The binder covered a patch of DNA-directed RNA polymerase subunit H, from the DPANN group, where helix ends and a connecting loop lay beside several strands. Tyrosines and aliphatic side chains made up much of this surface, with positively charged residues along one side.

Target sequence: MRGDMVEKKIDILKHVLVPKHQILSEKEKLQVLEEYNISPIQLPVIKSKDPIVKAMDAKIGDIIMILRKGPSGEYKYYRRVAD

Starting nanobody (VHH): QVQLQESGGGLVQAGGSLRLSCAASGSKVGINIMGWYRQAPGKEREFVAGIFIVGNTEYADSVKGRFTISRDNAKNTVYLQMNSLKPEDTAVYYCAVVDRLDGDYEPGYESAYDYWGQGTQVTVSS

Computed backbone of the complex, before any changes:
Amino acid sequence: MRGDMVEKKIDILKHVLVPKHQILSEKEKLQVLEEYNISPIQLPVIKSKDPIVKAMDAKIGDIIMILRKGPSGEYKYYRRVAD
Amino acid sequence: QVQLQESGGGLVQAGGSLRLSCAASGSKVGINIMGWYRQAPGKEREFVAGIFIVGNTEYADSVKGRFTISRDNAKNTVYLQMNSLKPEDTAVYYCAVVDRLDGDYEPGYESAYDYWGQGTQVTVSS
């Protein structure tokens, strides 16, 4: 019962809250940094221990693009894997 | 640690425009969110607009279509272009920042903001 509830909660989160997550290529990473005129350390952070990071096998220094929904529609959001 | 300097407030006739600016200095980590709040006499402070370092924006319903927030990351400066101003927009406008890169807060979540400016008065006459 408890295990089933955890699995169903995780599955629901993946279906309902899974915006597309994608690790950026080095070219895409440079494009994002140039677009916002920032260095990598200024990017919002996602922890290396985060279940999403582990599921994607992302490494520290990777930039993850997240396709999110906001009040004004769908948009791309970016986080750097760090700890 | 972070110092905020607001400017651009003043007196304007209804239907007019103003542009507010707020420059942040002293950040060691990074300013994820820059936002504008306002407080009219006798009212609680309310969210106006916010912008993430990666460009995404949010607005209060009362200002959508009239106000535009933007930021210049090289200068750590946020702007609020206020068009079609109404007497109801009369308030002290406060700049605020989230000087943290972790977390997943909405720009309208007032408790997330670490530093606040002293405010600039905007007065809209009829």

Residues are numbered sequentially along each chain, not by an antibody scheme. All structures were modelled, and every statement about binding is a prediction drawn from those models, not a measurement.

At the outset, the nanobody's CDR2 lay against target Y36, I38, P44 and the strand from Y75 to Y78, while its framework residue N73 hydrogen-bonded to the backbone of target Y36. CDR3 paired backbone to backbone with target V45 and formed salt bridges with target R68 and R79. Each round changed the binder's template, the best design up to that point, and was judged against it.

The first round made G55L in CDR2, where the glycine only grazed target Y36. Computed binding went down. The variant could not be placed on the target with confidence, so it was set aside. The loop may have needed glycine's small size or backbone freedom.

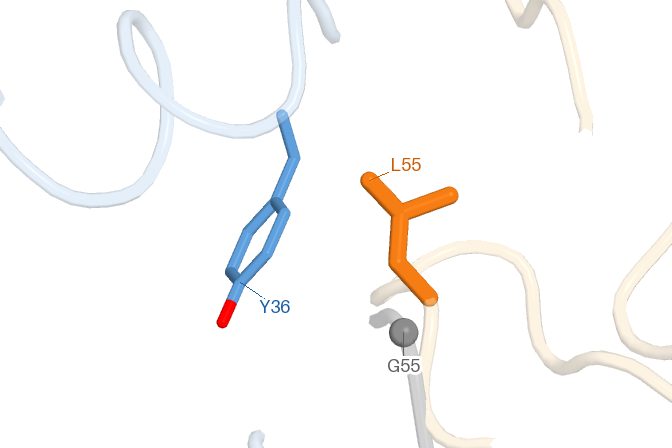
G55L beside target Y36, with the old side chain in gray, the new one in orange and target residues in blue. Each close-up shows one of several predicted models, with close polar atoms joined by dashes; the text follows the consensus of the predictions, so the two can differ.

In round two, D102Y replaced a CDR3 aspartate that had little contact with target V45. The variant was predicted to bind better and became the template. The tyrosine lay against target V45, K47 and D83. Its broad ring probably covered the valine and the hydrocarbon stem of the lysine as a short carboxylate could not.

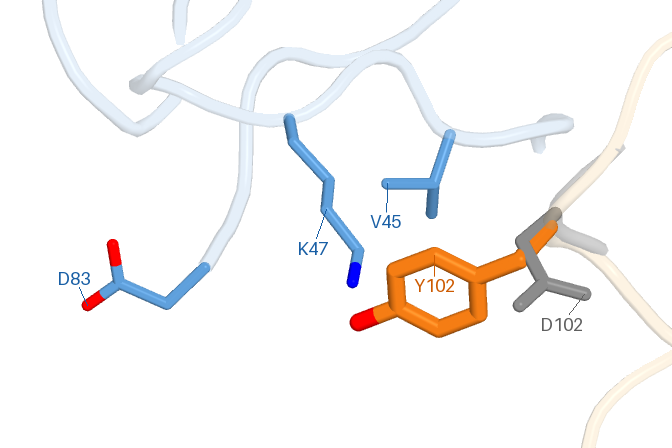
D102Y with target V45, K47 and D83.

Next came G103I, at the neighbouring glycine, whose backbone hydrogen-bonded to target R79. Computed binding fell sharply, and the template stood. No dependable model of the complex emerged. A branched side chain may have crowded a place where the main chain approached the target closely.

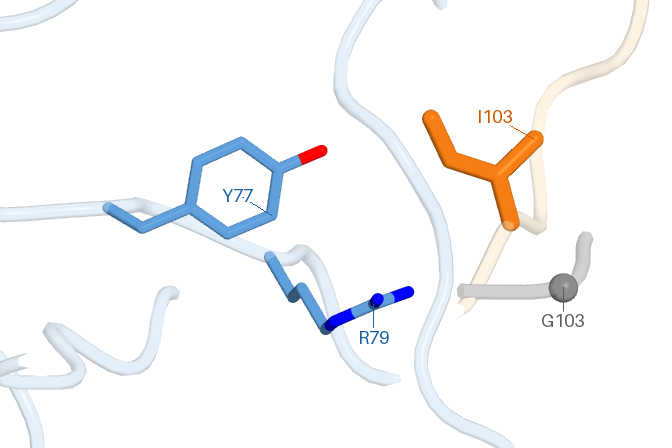
G103I laid onto the earlier design's pose, with target Y77 and R79.

Round four combined F52H/Y105P. The CDR2 phenylalanine rested on target Y77, while the CDR3 tyrosine had no lasting contact with the target. Predicted binding was about the same, and neither change was kept. Histidine still rested on Y77 and proline made no steady contact, suggesting that one flat ring could stand in for another at position 52.

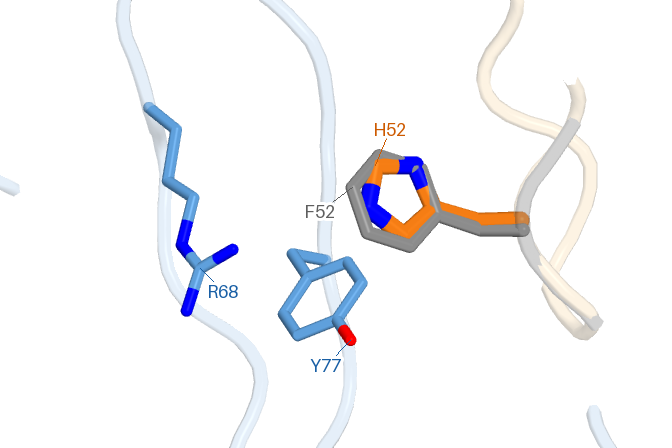
F52H with target R68 and Y77.

N32W, in round five, enlarged a CDR1 asparagine that lay against target P44. This design was predicted to bind much worse and was dropped. Its position on the target was uncertain. Although tryptophan often stacks well on proline, there was perhaps too little room for it here.

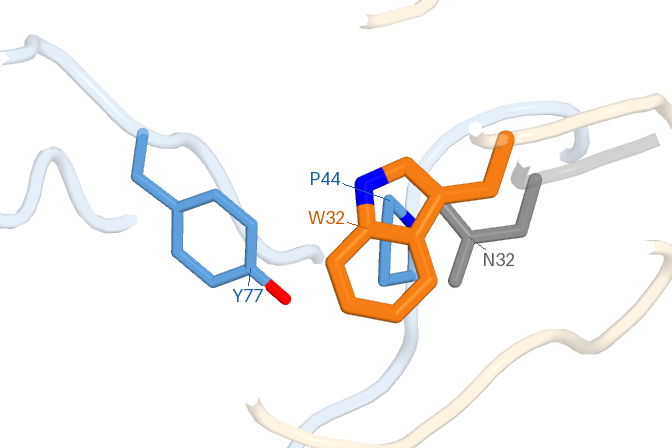
N32W with target P44 and Y77.

Round six returned to the phenylalanine on target Y77 with F52R. Computed binding went up, and the arginine entered the template. It kept the contact with Y77, but brought its positive charge close to target R68, and binder N32 no longer packed against target P44. Arginine can lie favorably on an aromatic ring, yet these contacts did not clearly account for the gain.

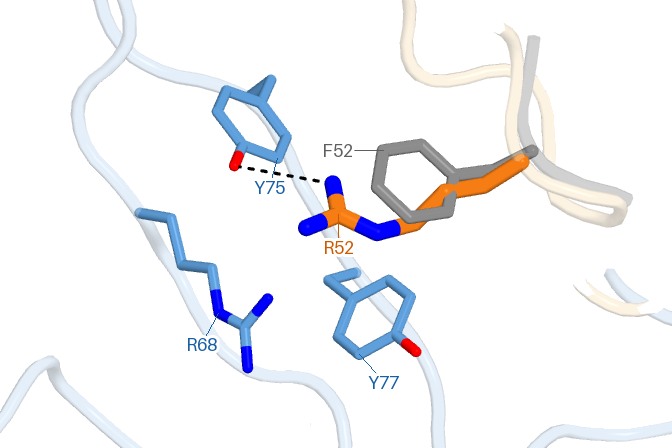
F52R with target R68, Y75 and Y77.

The seventh round tested L101Q in CDR3. The leucine touched target Q42 and P44 and paired its backbone with that of target V45. Predicted binding hardly moved, so leucine stayed. Glutamine preserved the pairing, packed against V45 and hydrogen-bonded to the backbone of target I41 and L43. The new polar contacts plausibly made up for the lost packing on Q42 and P44.

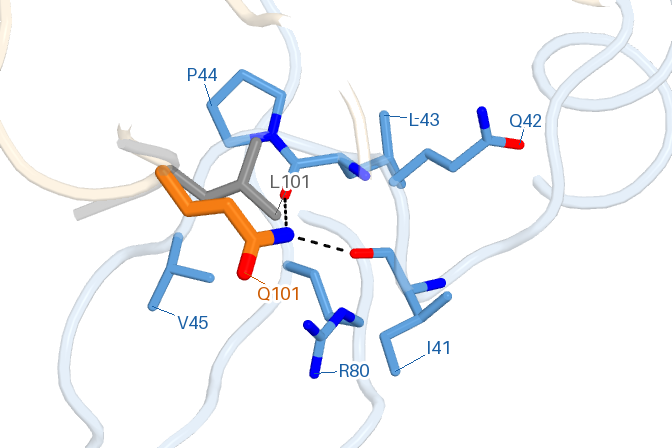
L101Q with target I41, Q42, L43, P44, V45 and R80.

Round eight made N56V/G103M. The CDR2 asparagine lay on target Y75 and hydrogen-bonded to the backbone of target K76, while the glycine now only brushed target V45 and R79. Computed binding dropped steeply, and the pair was rejected. The model gave no reliable arrangement of the two proteins. Valine lacks asparagine's polar amide, and methionine again added bulk at position 103, so either could have been responsible.

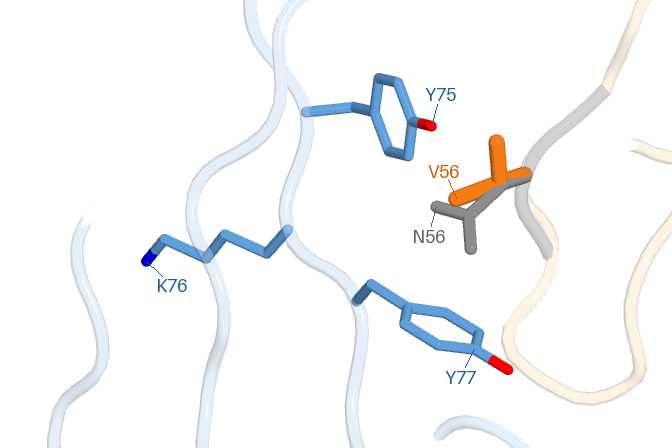
N56V laid onto the earlier design's pose, with target Y75, K76 and Y77.

V29T/V54I followed in round nine. V29 in CDR1 barely reached target I41 and Q42. V54 in CDR2 sat among target Y36, Y77 and Y78, with a backbone hydrogen bond to Y36. The variant was predicted to bind far worse and was not kept. Both new residues retained the old contacts. Elsewhere, binder L101 traded target Q42 for V45, and binder Y102 gained a hydrogen bond to the backbone of target D83. These shifts did not explain so large a loss, and neither change could be blamed alone.

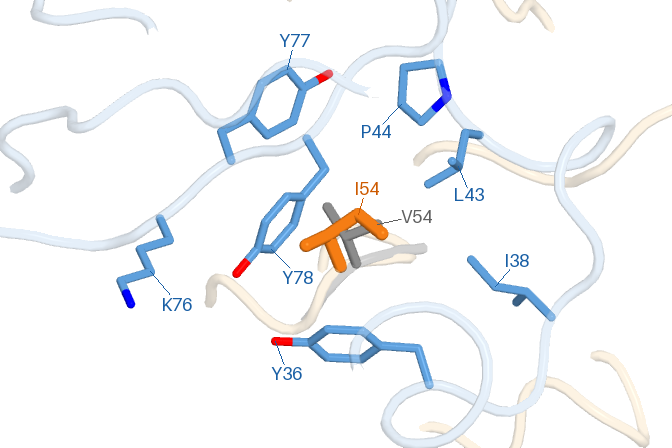
V54I with target Y36, I38, L43, P44, K76, Y77 and Y78.

Round ten changed only the valine among the three target tyrosines, with V54L. Computed binding went down by a wide margin, leaving valine in the template. No trustworthy pose was found. Leucine is longer and branches farther from the backbone, which may have suited a snug site poorly.

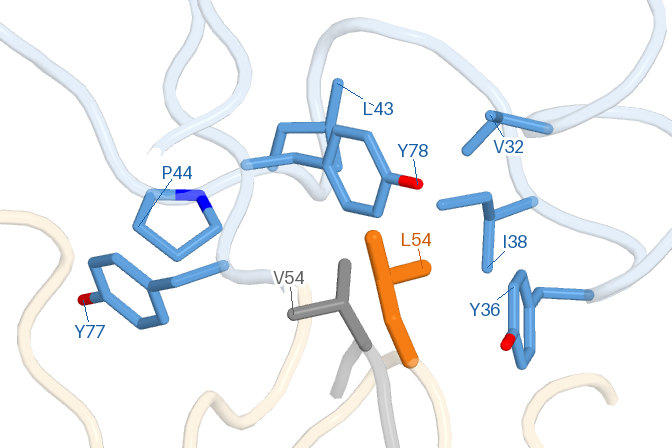
V54L with target V32, Y36, I38, L43, P44, Y77 and Y78.

In round eleven, V54T gave the same tyrosine-flanked position a side chain of nearly valine's shape. It was predicted to bind much worse and was discarded. The complex again could not be modelled with confidence. Threonine exchanges a methyl group for a hydroxyl, so the site probably required nonpolar character as well as the proper size.

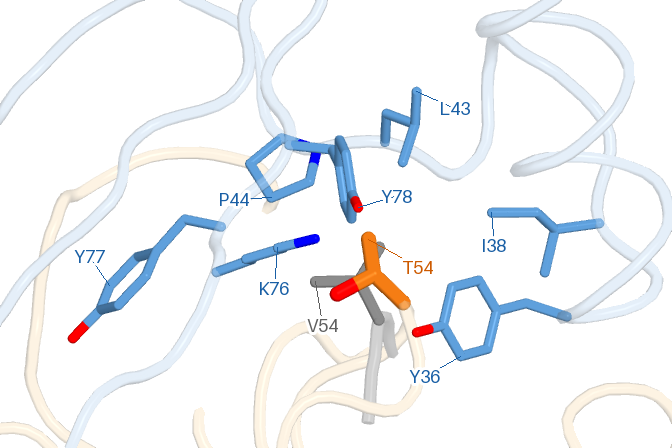
V54T with target Y36, I38, L43, P44, K76, Y77 and Y78.

Round twelve made N32Q, lengthening an asparagine that by then only skimmed target P44 and Y77. Computed binding stayed roughly level, and the template was unchanged. Glutamine reached P44 and packed against it, to no evident benefit. The position seemed to accept one extra methylene, though not the bulk of tryptophan.

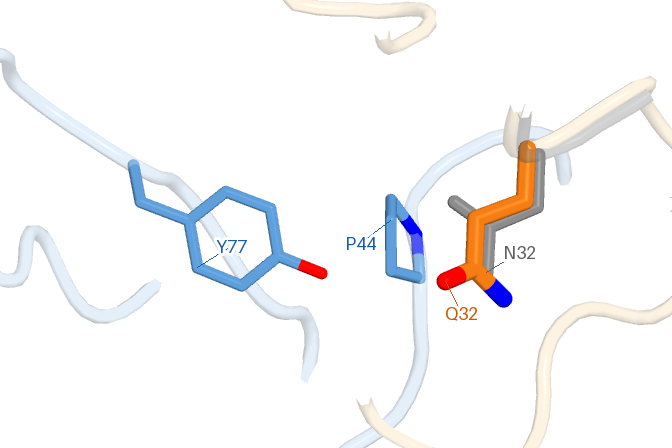
N32Q with target P44 and Y77.

Y102G, in round thirteen, removed the ring that lay on target V45 and K47. Predicted binding went down, and tyrosine was retained. Glycine kept only a faint contact with V45. Together with the earlier result for aspartate, this suggested that covering this part of the target with a large side chain was useful.

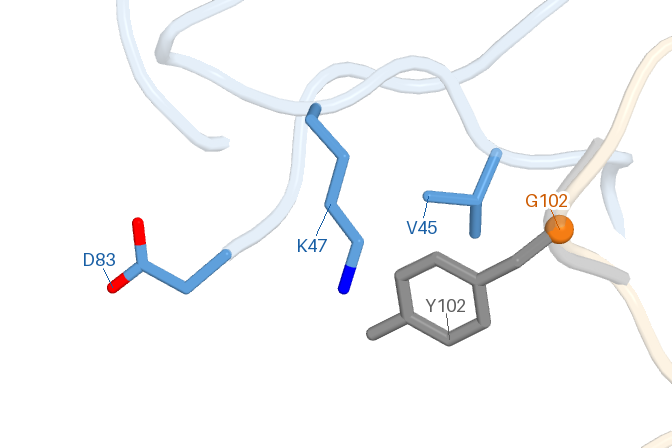
Y102G with target V45, K47 and D83.

Round fourteen paired two CDR3 changes, L101I/E106D. The leucine contacted target Q42 and P44 and the backbone of V45, whereas the glutamate had no stable partner on the target. Computed binding fell a long way, and both were left behind. Isoleucine kept the backbone pairing and packed on V45, but lost Q42 and P44 without gaining glutamine's hydrogen bonds. Binder N56 also lost its bond to target K76. Poorer packing at position 101 was a plausible cause, although D106, itself without steady contact, might have altered the loop.

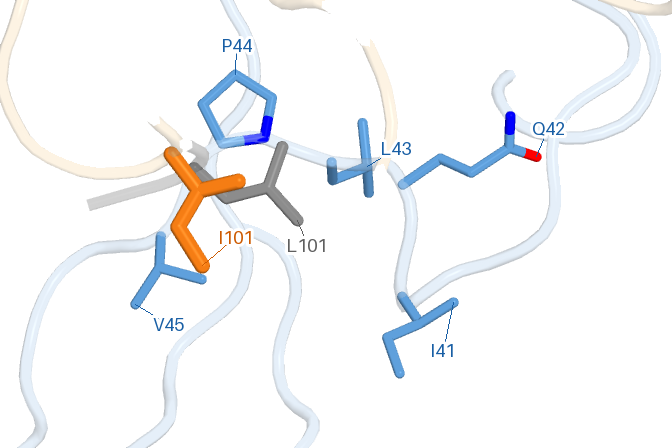
L101I with target I41, Q42, L43, P44 and V45.

In round fifteen, K28I/Y109D changed a CDR1 lysine and a CDR3 tyrosine, neither in steady contact with the target. The design was predicted to bind better and became the template. Neither new residue made a steady contact, and binder N56 lost its hydrogen bond to the backbone of target K76. The contacts therefore offered no explanation. The more negative binder might have suited the target's basic residues, but the two changes were never tested separately.

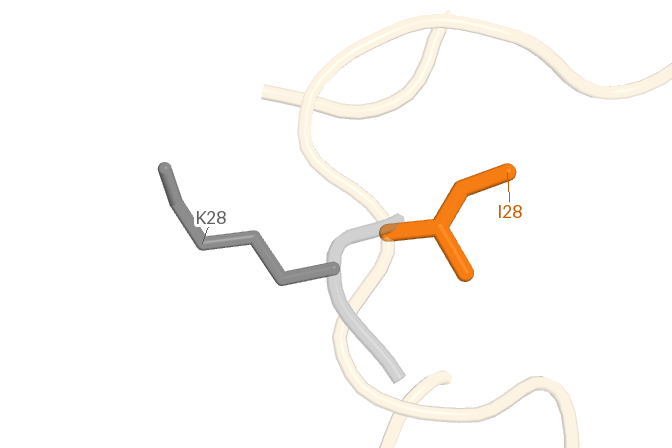
K28I, with no target residue close enough to be drawn.

Round sixteen brought V54G/D104E. The valine occupied its site among the target tyrosines, and the CDR3 aspartate formed a salt bridge with target R68. Computed binding went down heavily, and the template held. No convincing pose remained. Emptying the valine's site was a likely cause, given the earlier results there, but the longer glutamate could also have contributed.

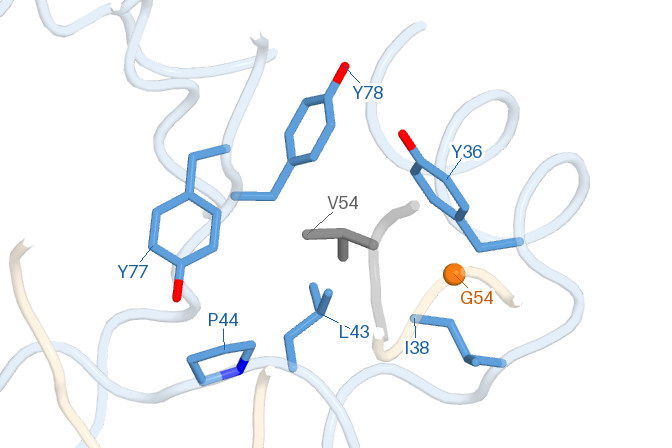
V54G with target Y36, I38, L43, P44, Y77 and Y78.

The best design overall came from round fifteen and carried K28I/F52R/D102Y/Y109D. It was predicted to bind far better than the starting nanobody, with moderate confidence in the modelled interface.

Final sequence: QVQLQESGGGLVQAGGSLRLSCAASGSIVGINIMGWYRQAPGKEREFVAGIRIVGNTEYADSVKGRFTISRDNAKNTVYLQMNSLKPEDTAVYYCAVVDRLYGDYEPGDESAYDYWGQGTQVTVSS

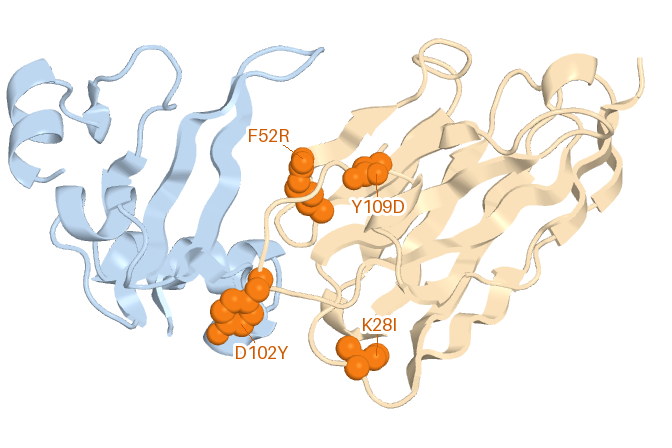
The whole final complex, with the target in pale blue, the binder in pale orange and the side chains that differ from the start as orange spheres.

For this target, the predictions favored a small nonpolar side chain, specifically valine, at binder position 54 among target Y36, Y77 and Y78. They favored a broad ring at 102 over target V45, K47 and D83, and arginine over phenylalanine at 52 against target Y77. Position 101 paired its backbone with target V45 and accepted either leucine or glutamine. Binder I53 on target I38, Q42 and P44, N56 on target Y75, N73 at target Y36 and D104 at target R68 completed the interface, though none was varied alone. Away from the contacts, I28 and D109 were favored as a pair. The predictions argued against replacing glycine 55 or 103 with bulky residues, putting tryptophan at 32, stripping the side chain from 102, or making position 54 longer or more polar.